A histidine sat in a loop just past the end of a helix on the target, a transglycosylase SLT domain-containing protein from Rhodospirillales. Around it lay a mixed surface of charged and nonpolar side chains, the site addressed by an antibody Fv. All structures and effects described here were computed, not measured by experiment.

Target sequence: MPAPLLACVLAAAIRYDIPPRVFPTIWEVERGANGVVHRNADGSSDLGLMQINTRWVSVISKITHMPAVQTAARLVSDGCFNVAASAVVLRTYLDETHGDLMQAIGDYHSHTHGLNEDYQKKILEQARRLFPTPPAQ

Starting Fv: VH: QVQLVESGGGVVQPGRSLRLSCAASGFTFRKALMHWVRQTTGKGLEWVAIIYRIIDIKYYADSVKGRLTISRDNSKNTLYLQMNSLRVEDTALYYCAREPYYTTSGTYTDGIWGQGTMVTVSS VL: DIQMTQSPSTLSASVGDRVTITCRASQSVSNNLAWYQQKPGKAPNLLIYKASTLQSGVPSRFSGSGSGTEFTLTISSLQPDDFATYYCQQYNNGYTFGQGTRVEIK

Predicted starting complex, target first:
Amino acid sequence: MPAPLLACVLAAAIRYDIPPRVFPTIWEVERGANGVVHRNADGSSDLGLMQINTRWVSVISKITHMPAVQTAARLVSDGCFNVAASAVVLRTYLDETHGDLMQAIGDYHSHTHGLNEDYQKKILEQARRLFPTPPAQ
Amino acid sequence: QVQLVESGGGVVQPGRSLRLSCAASGFTFRKALMHWVRQTTGKGLEWVAIIYRIIDIKYYADSVKGRLTISRDNSKNTLYLQMNSLRVEDTALYYCAREPYYTTSGTYTDGIWGQGTMVTVSS
Amino acid sequence: DIQMTQSPSTLSASVGDRVTITCRASQSVSNNLAWYQQKPGKAPNLLIYKASTLQSGVPSRFSGSGSGTEFTLTISSLQPDDFATYYCQQYNNGYTFGQGTRVEIK
Repeated sequence: MPAPLLACVLAAAIRYDIPPRVFPTIWEVERGANGVVHRNADGSSDLGLMQINTRWVSVISKITHMPAVQTAARLVSDGCFNVAASAVVLRTYLDETHGDLMQAIGDYHSHTHGLNEDYQKKILEQARRLFPTPPAQ
Repeated sequence: QVQLVESGGGVVQPGRSLRLSCAASGFTFRKALMHWVRQTTGKGLEWVAIIYRIIDIKYYADSVKGRLTISRDNSKNTLYLQMNSLRVEDTALYYCAREPYYTTSGTYTDGIWGQGTMVTVSS
Repeated sequence: DIQMTQSPSTLSASVGDRVTITCRASQSVSNNLAWYQQKPGKAPNLLIYKASTLQSGVPSRFSGSGSGTEFTLTISSLQPDDFATYYCQQYNNGYTFGQGTRVEIK
């Protein structure tokens, strides 16, 4: 993960009580970047660095007190804003799964069972590659 | 001392509205997931709603969807339940509760409950 | 919503008895199951979470077991302080309480 984003990752991880290694691992699997938009079959889109789905725009808009259009645009173009938003998404799924980190990471990508499990496998593979020492839980 | 104190209960006619409040103290309210749970002698405990630390993330029991609304004001350390279109079957003792959660060390923290506020819906 | 069914609804027992209460879920809740004790006029108190983990300060005579759809709360030697109503609660998908089991001490 680029060095300028490391500070944003650490701040988001502290603010939302998320293991910081989760962010670069998800980033490696999602292959997102500033300016990247991926259109989904259901009409939603995945925005920017951490590939935040547009279904979260209304939530982020309310947290940041910004209009939805401006929020979506900033998710596309601002890597640190996108990382902070990904922490909101991850914390919501961590709370829903009652602290089950791998299930929450899977839910970040898909609630479809097979796609969720496939994503978790990719995450574990990338985590082992990026962090040869086992991450803290 | 950790404490939750509910208020706003009373006797109302069917179709009317009430707003319940829950004052929190002794913990970091803005980080907590908060619930409303109600209790009757006939049905026992029934979960009503949850609101997350992310204030737009809320879930409701099927029996109350569209009529009851959970909200929070973190600046006042207060949880709310707005109850509209009340029915006789909404008659219950209403508790607010803080969700138990895992610490980073894996310890499960105790959930905290208030003493409840009574809502009676009758004609 | 996931339905939770407790058995029995009421149980009479003597001090020193082994008491067993069961809870059945309409679909798997993994191990995301809690047991609560409630005494008259008081809010519920957490006894057990994750199906089998004792909450801090809970006497060791309480134990929980099970996973998936079937769960058991056991009181190995009933004490006078254990007169109460017991509820299971799933927290795997939404939140649902069982209907409760009232334990009456003779």

Antibody residues are marked HC (heavy chain) or LC (light chain), and numbering is sequential along each chain. In the starting model, CDR-H2 lay against target Y16, D17 and the helical stretch from V88 to E96, while LC Y91 and LC Y95 met the histidine, target H98. Each trial made one replacement in the running best.

## Trial 1: HC Y52A

Incorporating HC Y52A was predicted to reduce affinity. The CDR-H2 tyrosine had rested against target T92, D95 and E96, and with alanine the complex could not be placed reliably. A methyl group probably could not cover the helix as the broad ring had. The tyrosine stayed.

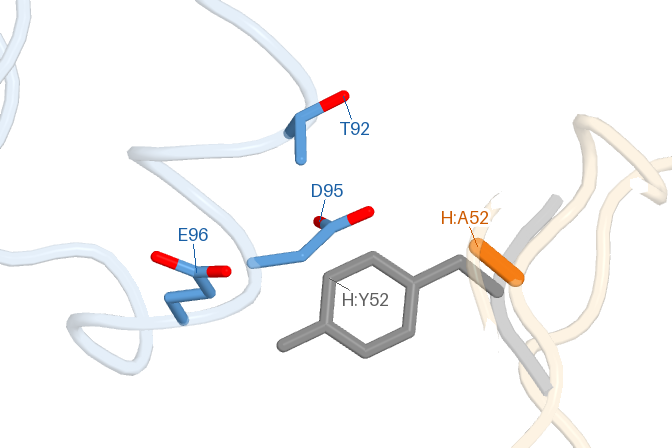
HC Y52A is laid onto the earlier pose beside target T92, D95 and E96, with the old side chain gray, the new one orange and target residues blue. Each close-up shows one of several predicted models, with close polar atoms joined by dashes; some don't hold up in repeat predictions, and the text doesn't count them.

## Trial 2: LC N32T

Our model suggested that LC N32T hindered recognition of the target. The CDR-L1 asparagine had only grazed target H98, yet the threonine variant yielded no dependable binding arrangement. So faint a contact did not explain the loss, and the replacement was dropped.

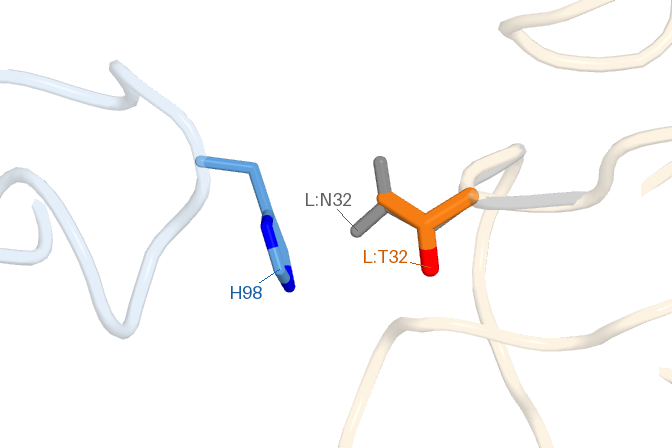
LC N32T is laid onto the earlier pose near target H98.

## Trial 3: LC Y91F

Introducing LC Y91F gave a large improvement in predicted binding. Both aromatic residues at this CDR-L3 position lay against target H98 and hydrogen-bonded to it through their backbone. The difference appeared in CDR-L2, where LC K50 now leaned on the histidine and bonded to its backbone. Removing the hydroxyl may have let the light chain settle more closely around the target loop. This variant became the running best.

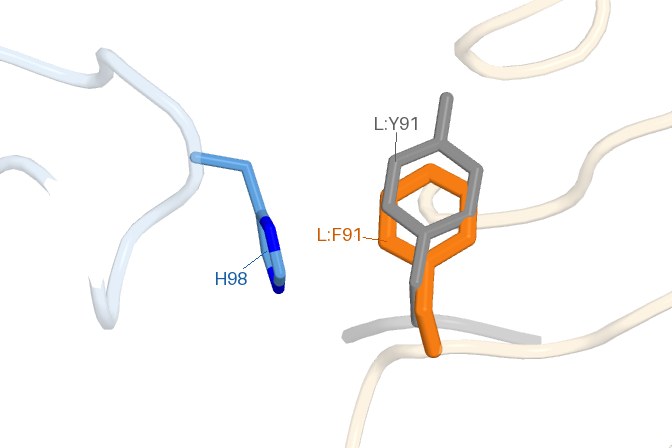
LC Y91F is shown with target H98.

## Trial 4: HC I55V

When HC I55V was applied, modelled binding persisted essentially unchanged. Neither isoleucine nor valine at this CDR-H2 position touched the target consistently, so trimming a carbon apparently had little to act on. The isoleucine was retained.

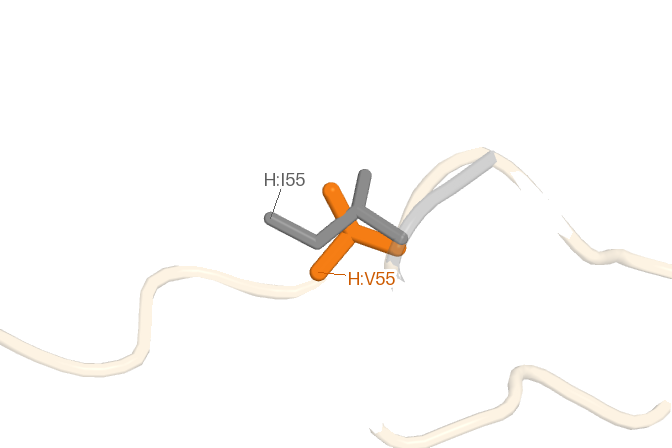
HC I55V is shown with no target residue close enough to draw.

## Trial 5: HC L33V

For the HC L33V variant, the computed strength of binding held about level. The shorter CDR-H1 side chain still reached target D95, suggesting that either aliphatic residue sufficed. HC R53 gained a hydrogen bond to the backbone of target R15 and a contact with target D95, without evident benefit. The running best stood.

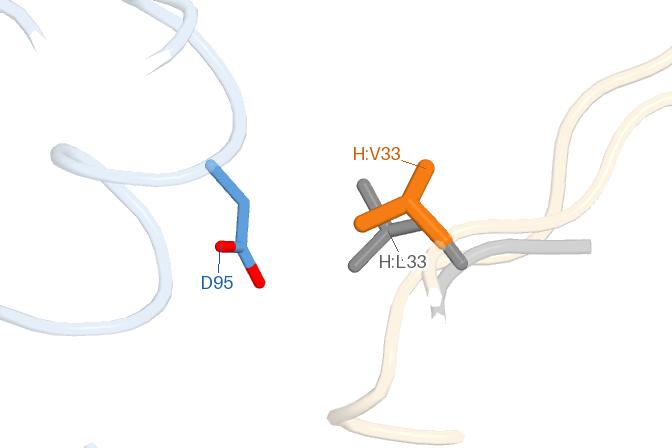
HC L33V is shown with target D95.

## Trial 6: HC Y101F

Incorporating HC Y101F left predicted affinity about the same. In CDR-H3, phenylalanine kept the ring against target R91 but lost the tyrosine's hydrogen bond to it, while HC K31 gained a contact with target D17. Either the bond contributed little or the new contact offset its loss. The replacement was not kept.

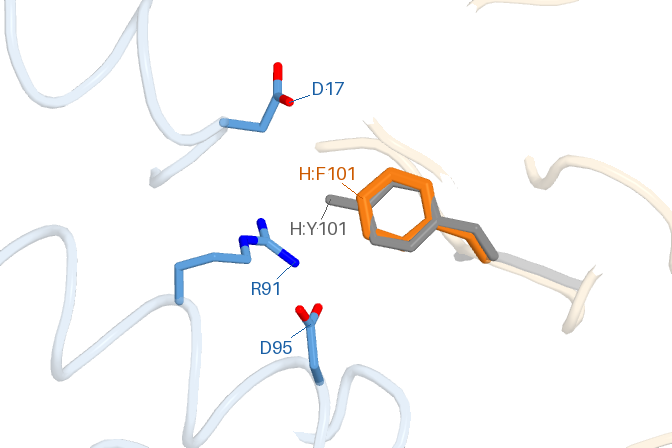
HC Y101F is shown with target D17, R91 and D95.

## Trial 7: LC Y49N

Our model suggested that LC Y49N did not appreciably affect recognition. This framework tyrosine had merely brushed target H98, and asparagine made no lasting contact. The ring seemed peripheral to the interface, and the running best was unchanged.

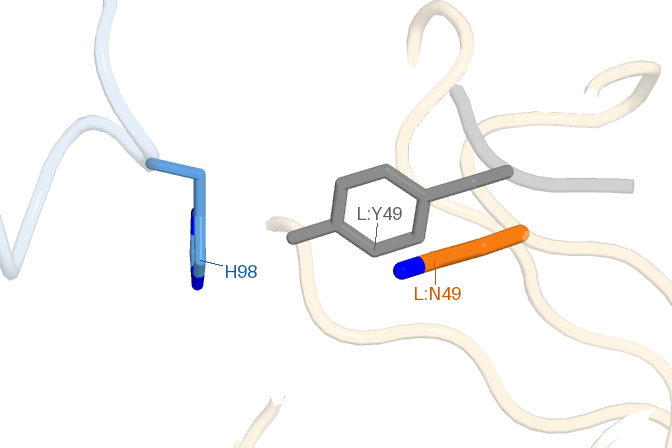
LC Y49N is shown with target H98.

## Trial 8: LC K50H

Introducing LC K50H brought a decline in predicted binding. Histidine preserved the hydrogen bond from CDR-L2 to the backbone of target H98 but lost the packing against that residue. This implied that lysine offered more than a hydrogen bond donor, perhaps through its long, flexible carbon chain. The lysine stayed.

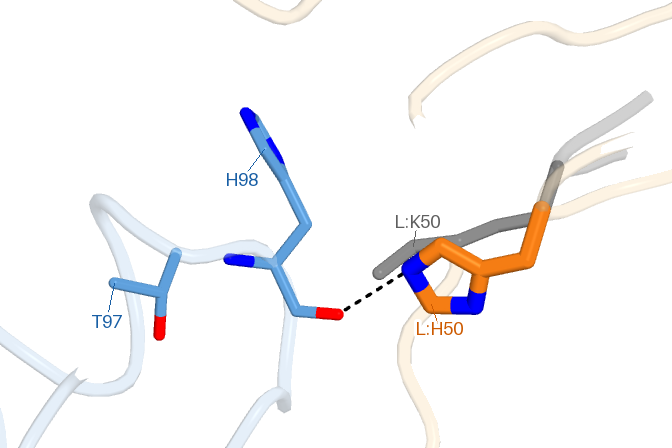
LC K50H is shown with target T97 and H98.

## Trial 9: LC K50D

When LC K50D was applied, modelled binding weakened sharply. Where lysine had both touched and bonded to target H98, aspartate left the position of the antibody uncertain. It is short and negatively charged, and so probably lacked both the reach and the donor chemistry of lysine. It was discarded.

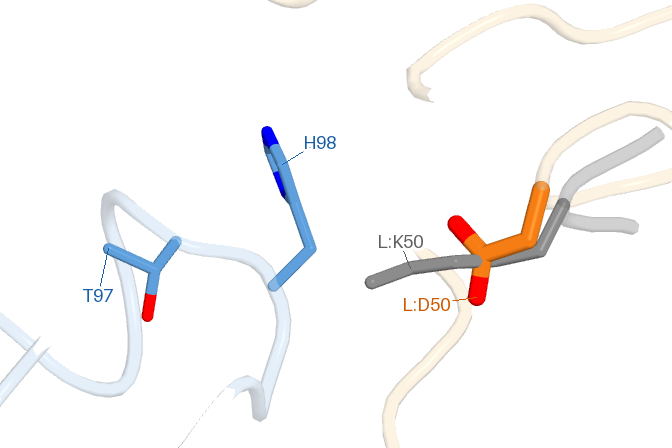
LC K50D is shown with target T97 and H98.

## Trial 10: LC F91L

For the LC F91L variant, the predicted strength of binding shrank greatly. Phenylalanine had pressed against target H98, whereas leucine produced no trustworthy model of the complex. Because leucine is also hydrophobic and offers the same backbone, the flat aromatic face was the likely missing feature. Phenylalanine remained.

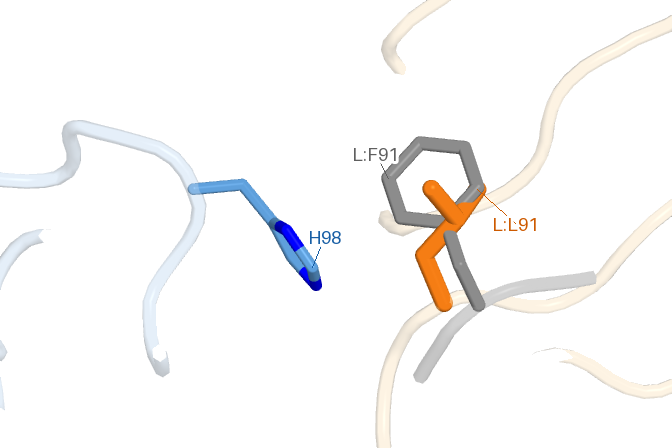
LC F91L is shown with target H98.

## Trial 11: HC T104M

Incorporating HC T104M was not predicted to alter affinity appreciably. The CDR-H3 threonine had touched target P19, and the longer methionine spread across target D17, I18 and P19. The wider contact brought no gain, possibly because ordering a flexible side chain carries a cost. The threonine was kept.

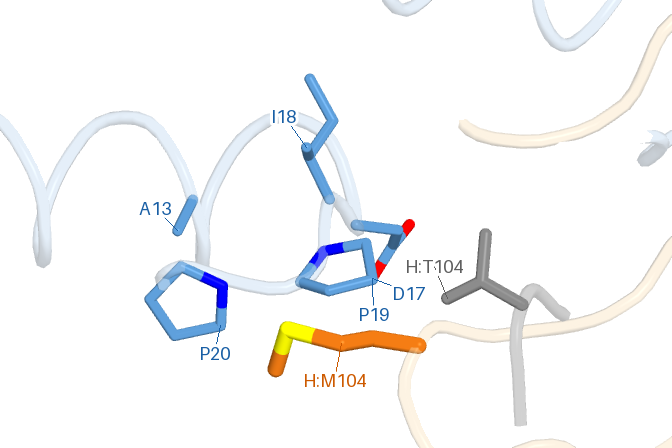
HC T104M is shown near target D17, I18 and P19, with the old binder laid onto the new pose.

## Trial 12: LC K50T

Our model suggested that LC K50T severely hindered recognition. The lysine's hold on target H98 gave way to a complex that could not be reliably positioned. Since threonine is neutral, negative charge alone could not account for the losses at this position. All three replacements lacked lysine's length and dependable positive charge, and the two shortest fared worst. Lysine again stayed.

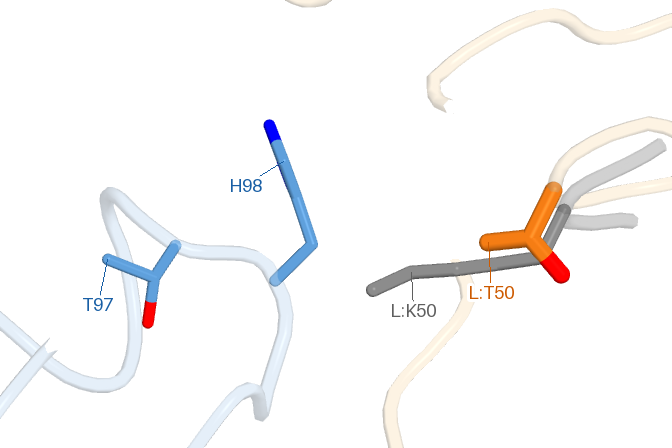
LC K50T is shown with target T97 and H98.

## Trial 13: HC I54Y

Introducing HC I54Y gave an improvement in computed binding. In the running best, this CDR-H2 isoleucine had touched target V88. Tyrosine instead lay against target Y16 and R91, an aromatic and a cationic neighbor that both suit a ring.

The surrounding interface shifted too. HC I55 gained contacts with target V59 and T92, and the backbone of HC T104 bonded to target D17. Meanwhile HC K31 and HC R53 lost their salt bridges to target D17, and HC R53 stopped packing against target R91. The benefit may therefore have reflected the whole rearrangement. This variant became the running best.

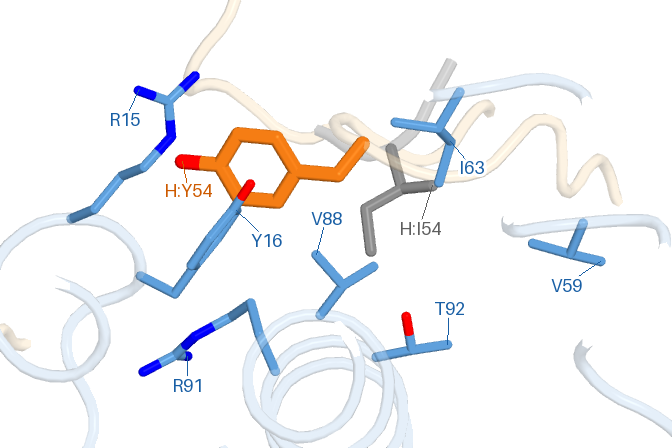
HC I54Y is shown with target residues including Y16, V59, V88, R91 and T92.

## Trial 14: HC I55V

When HC I55V was applied to this running best, modelled binding strengthened. Isoleucine here had contacted target W56, V59, V88 and T92. Valine kept target V59 and T92, while HC I57 came to rest on target W56.

The same replacement had been neutral in trial 4, when the position had no steady contact. With HC Y54 present it was engaged, and a smaller branched side chain probably fitted the space more comfortably. The replacement was carried forward.

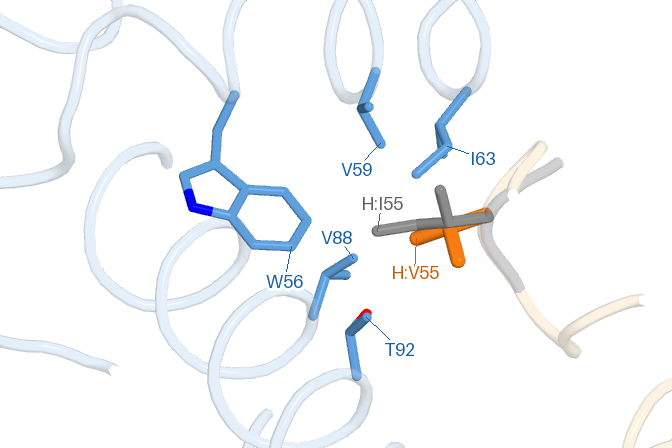
HC I55V is shown with target W56, V59, I63, V88 and T92.

## The final design

The best design overall combined LC Y91F with HC I54Y/I55V. It had a confidently modelled interface and was predicted to bind far better than the starting Fv.

Final Fv: VH: QVQLVESGGGVVQPGRSLRLSCAASGFTFRKALMHWVRQTTGKGLEWVAIIYRYVDIKYYADSVKGRLTISRDNSKNTLYLQMNSLRVEDTALYYCAREPYYTTSGTYTDGIWGQGTMVTVSS VL: DIQMTQSPSTLSASVGDRVTITCRASQSVSNNLAWYQQKPGKAPNLLIYKASTLQSGVPSRFSGSGSGTEFTLTISSLQPDDFATYYCQQFNNGYTFGQGTRVEIK

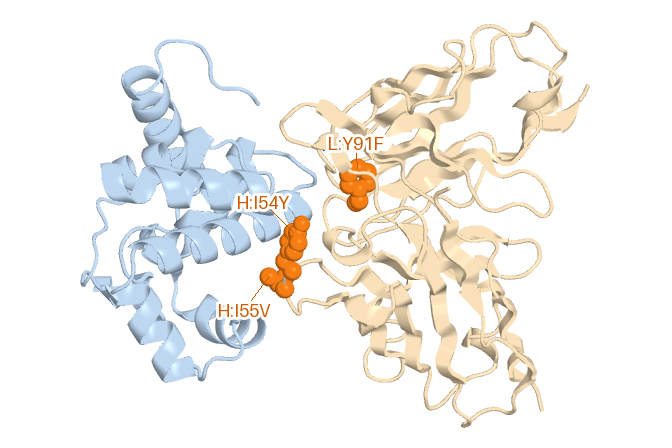
The final complex is shown with the target pale blue, the binder pale orange and the side chains that differ from the start as orange spheres.

The predictions favored a binder that enclosed target H98. This called for an aromatic ring without a hydroxyl at LC 91 and a long, positively charged lysine at LC 50. LC Y95 and a hydrogen bond from HC E99 completed the enclosure, although neither was varied.

Across the target helices, the predictions favored tyrosine at HC 52 over target T92, D95 and E96, and tyrosine at HC 54 against target Y16 and R91. With the latter in place, they preferred a compact valine at HC 55. The final model also paired HC D56 with target K62 and HC R53 with target D95 in salt bridges whose value went untested.

The replacements to avoid, by these predictions, were alanine at HC 52, leucine at LC 91, threonine at LC 32, and histidine, aspartate or threonine at LC 50. HC 33, HC 101, HC 104 and LC 49 each tolerated the replacement tried without benefit, so added contact alone was a poor guide to predicted affinity.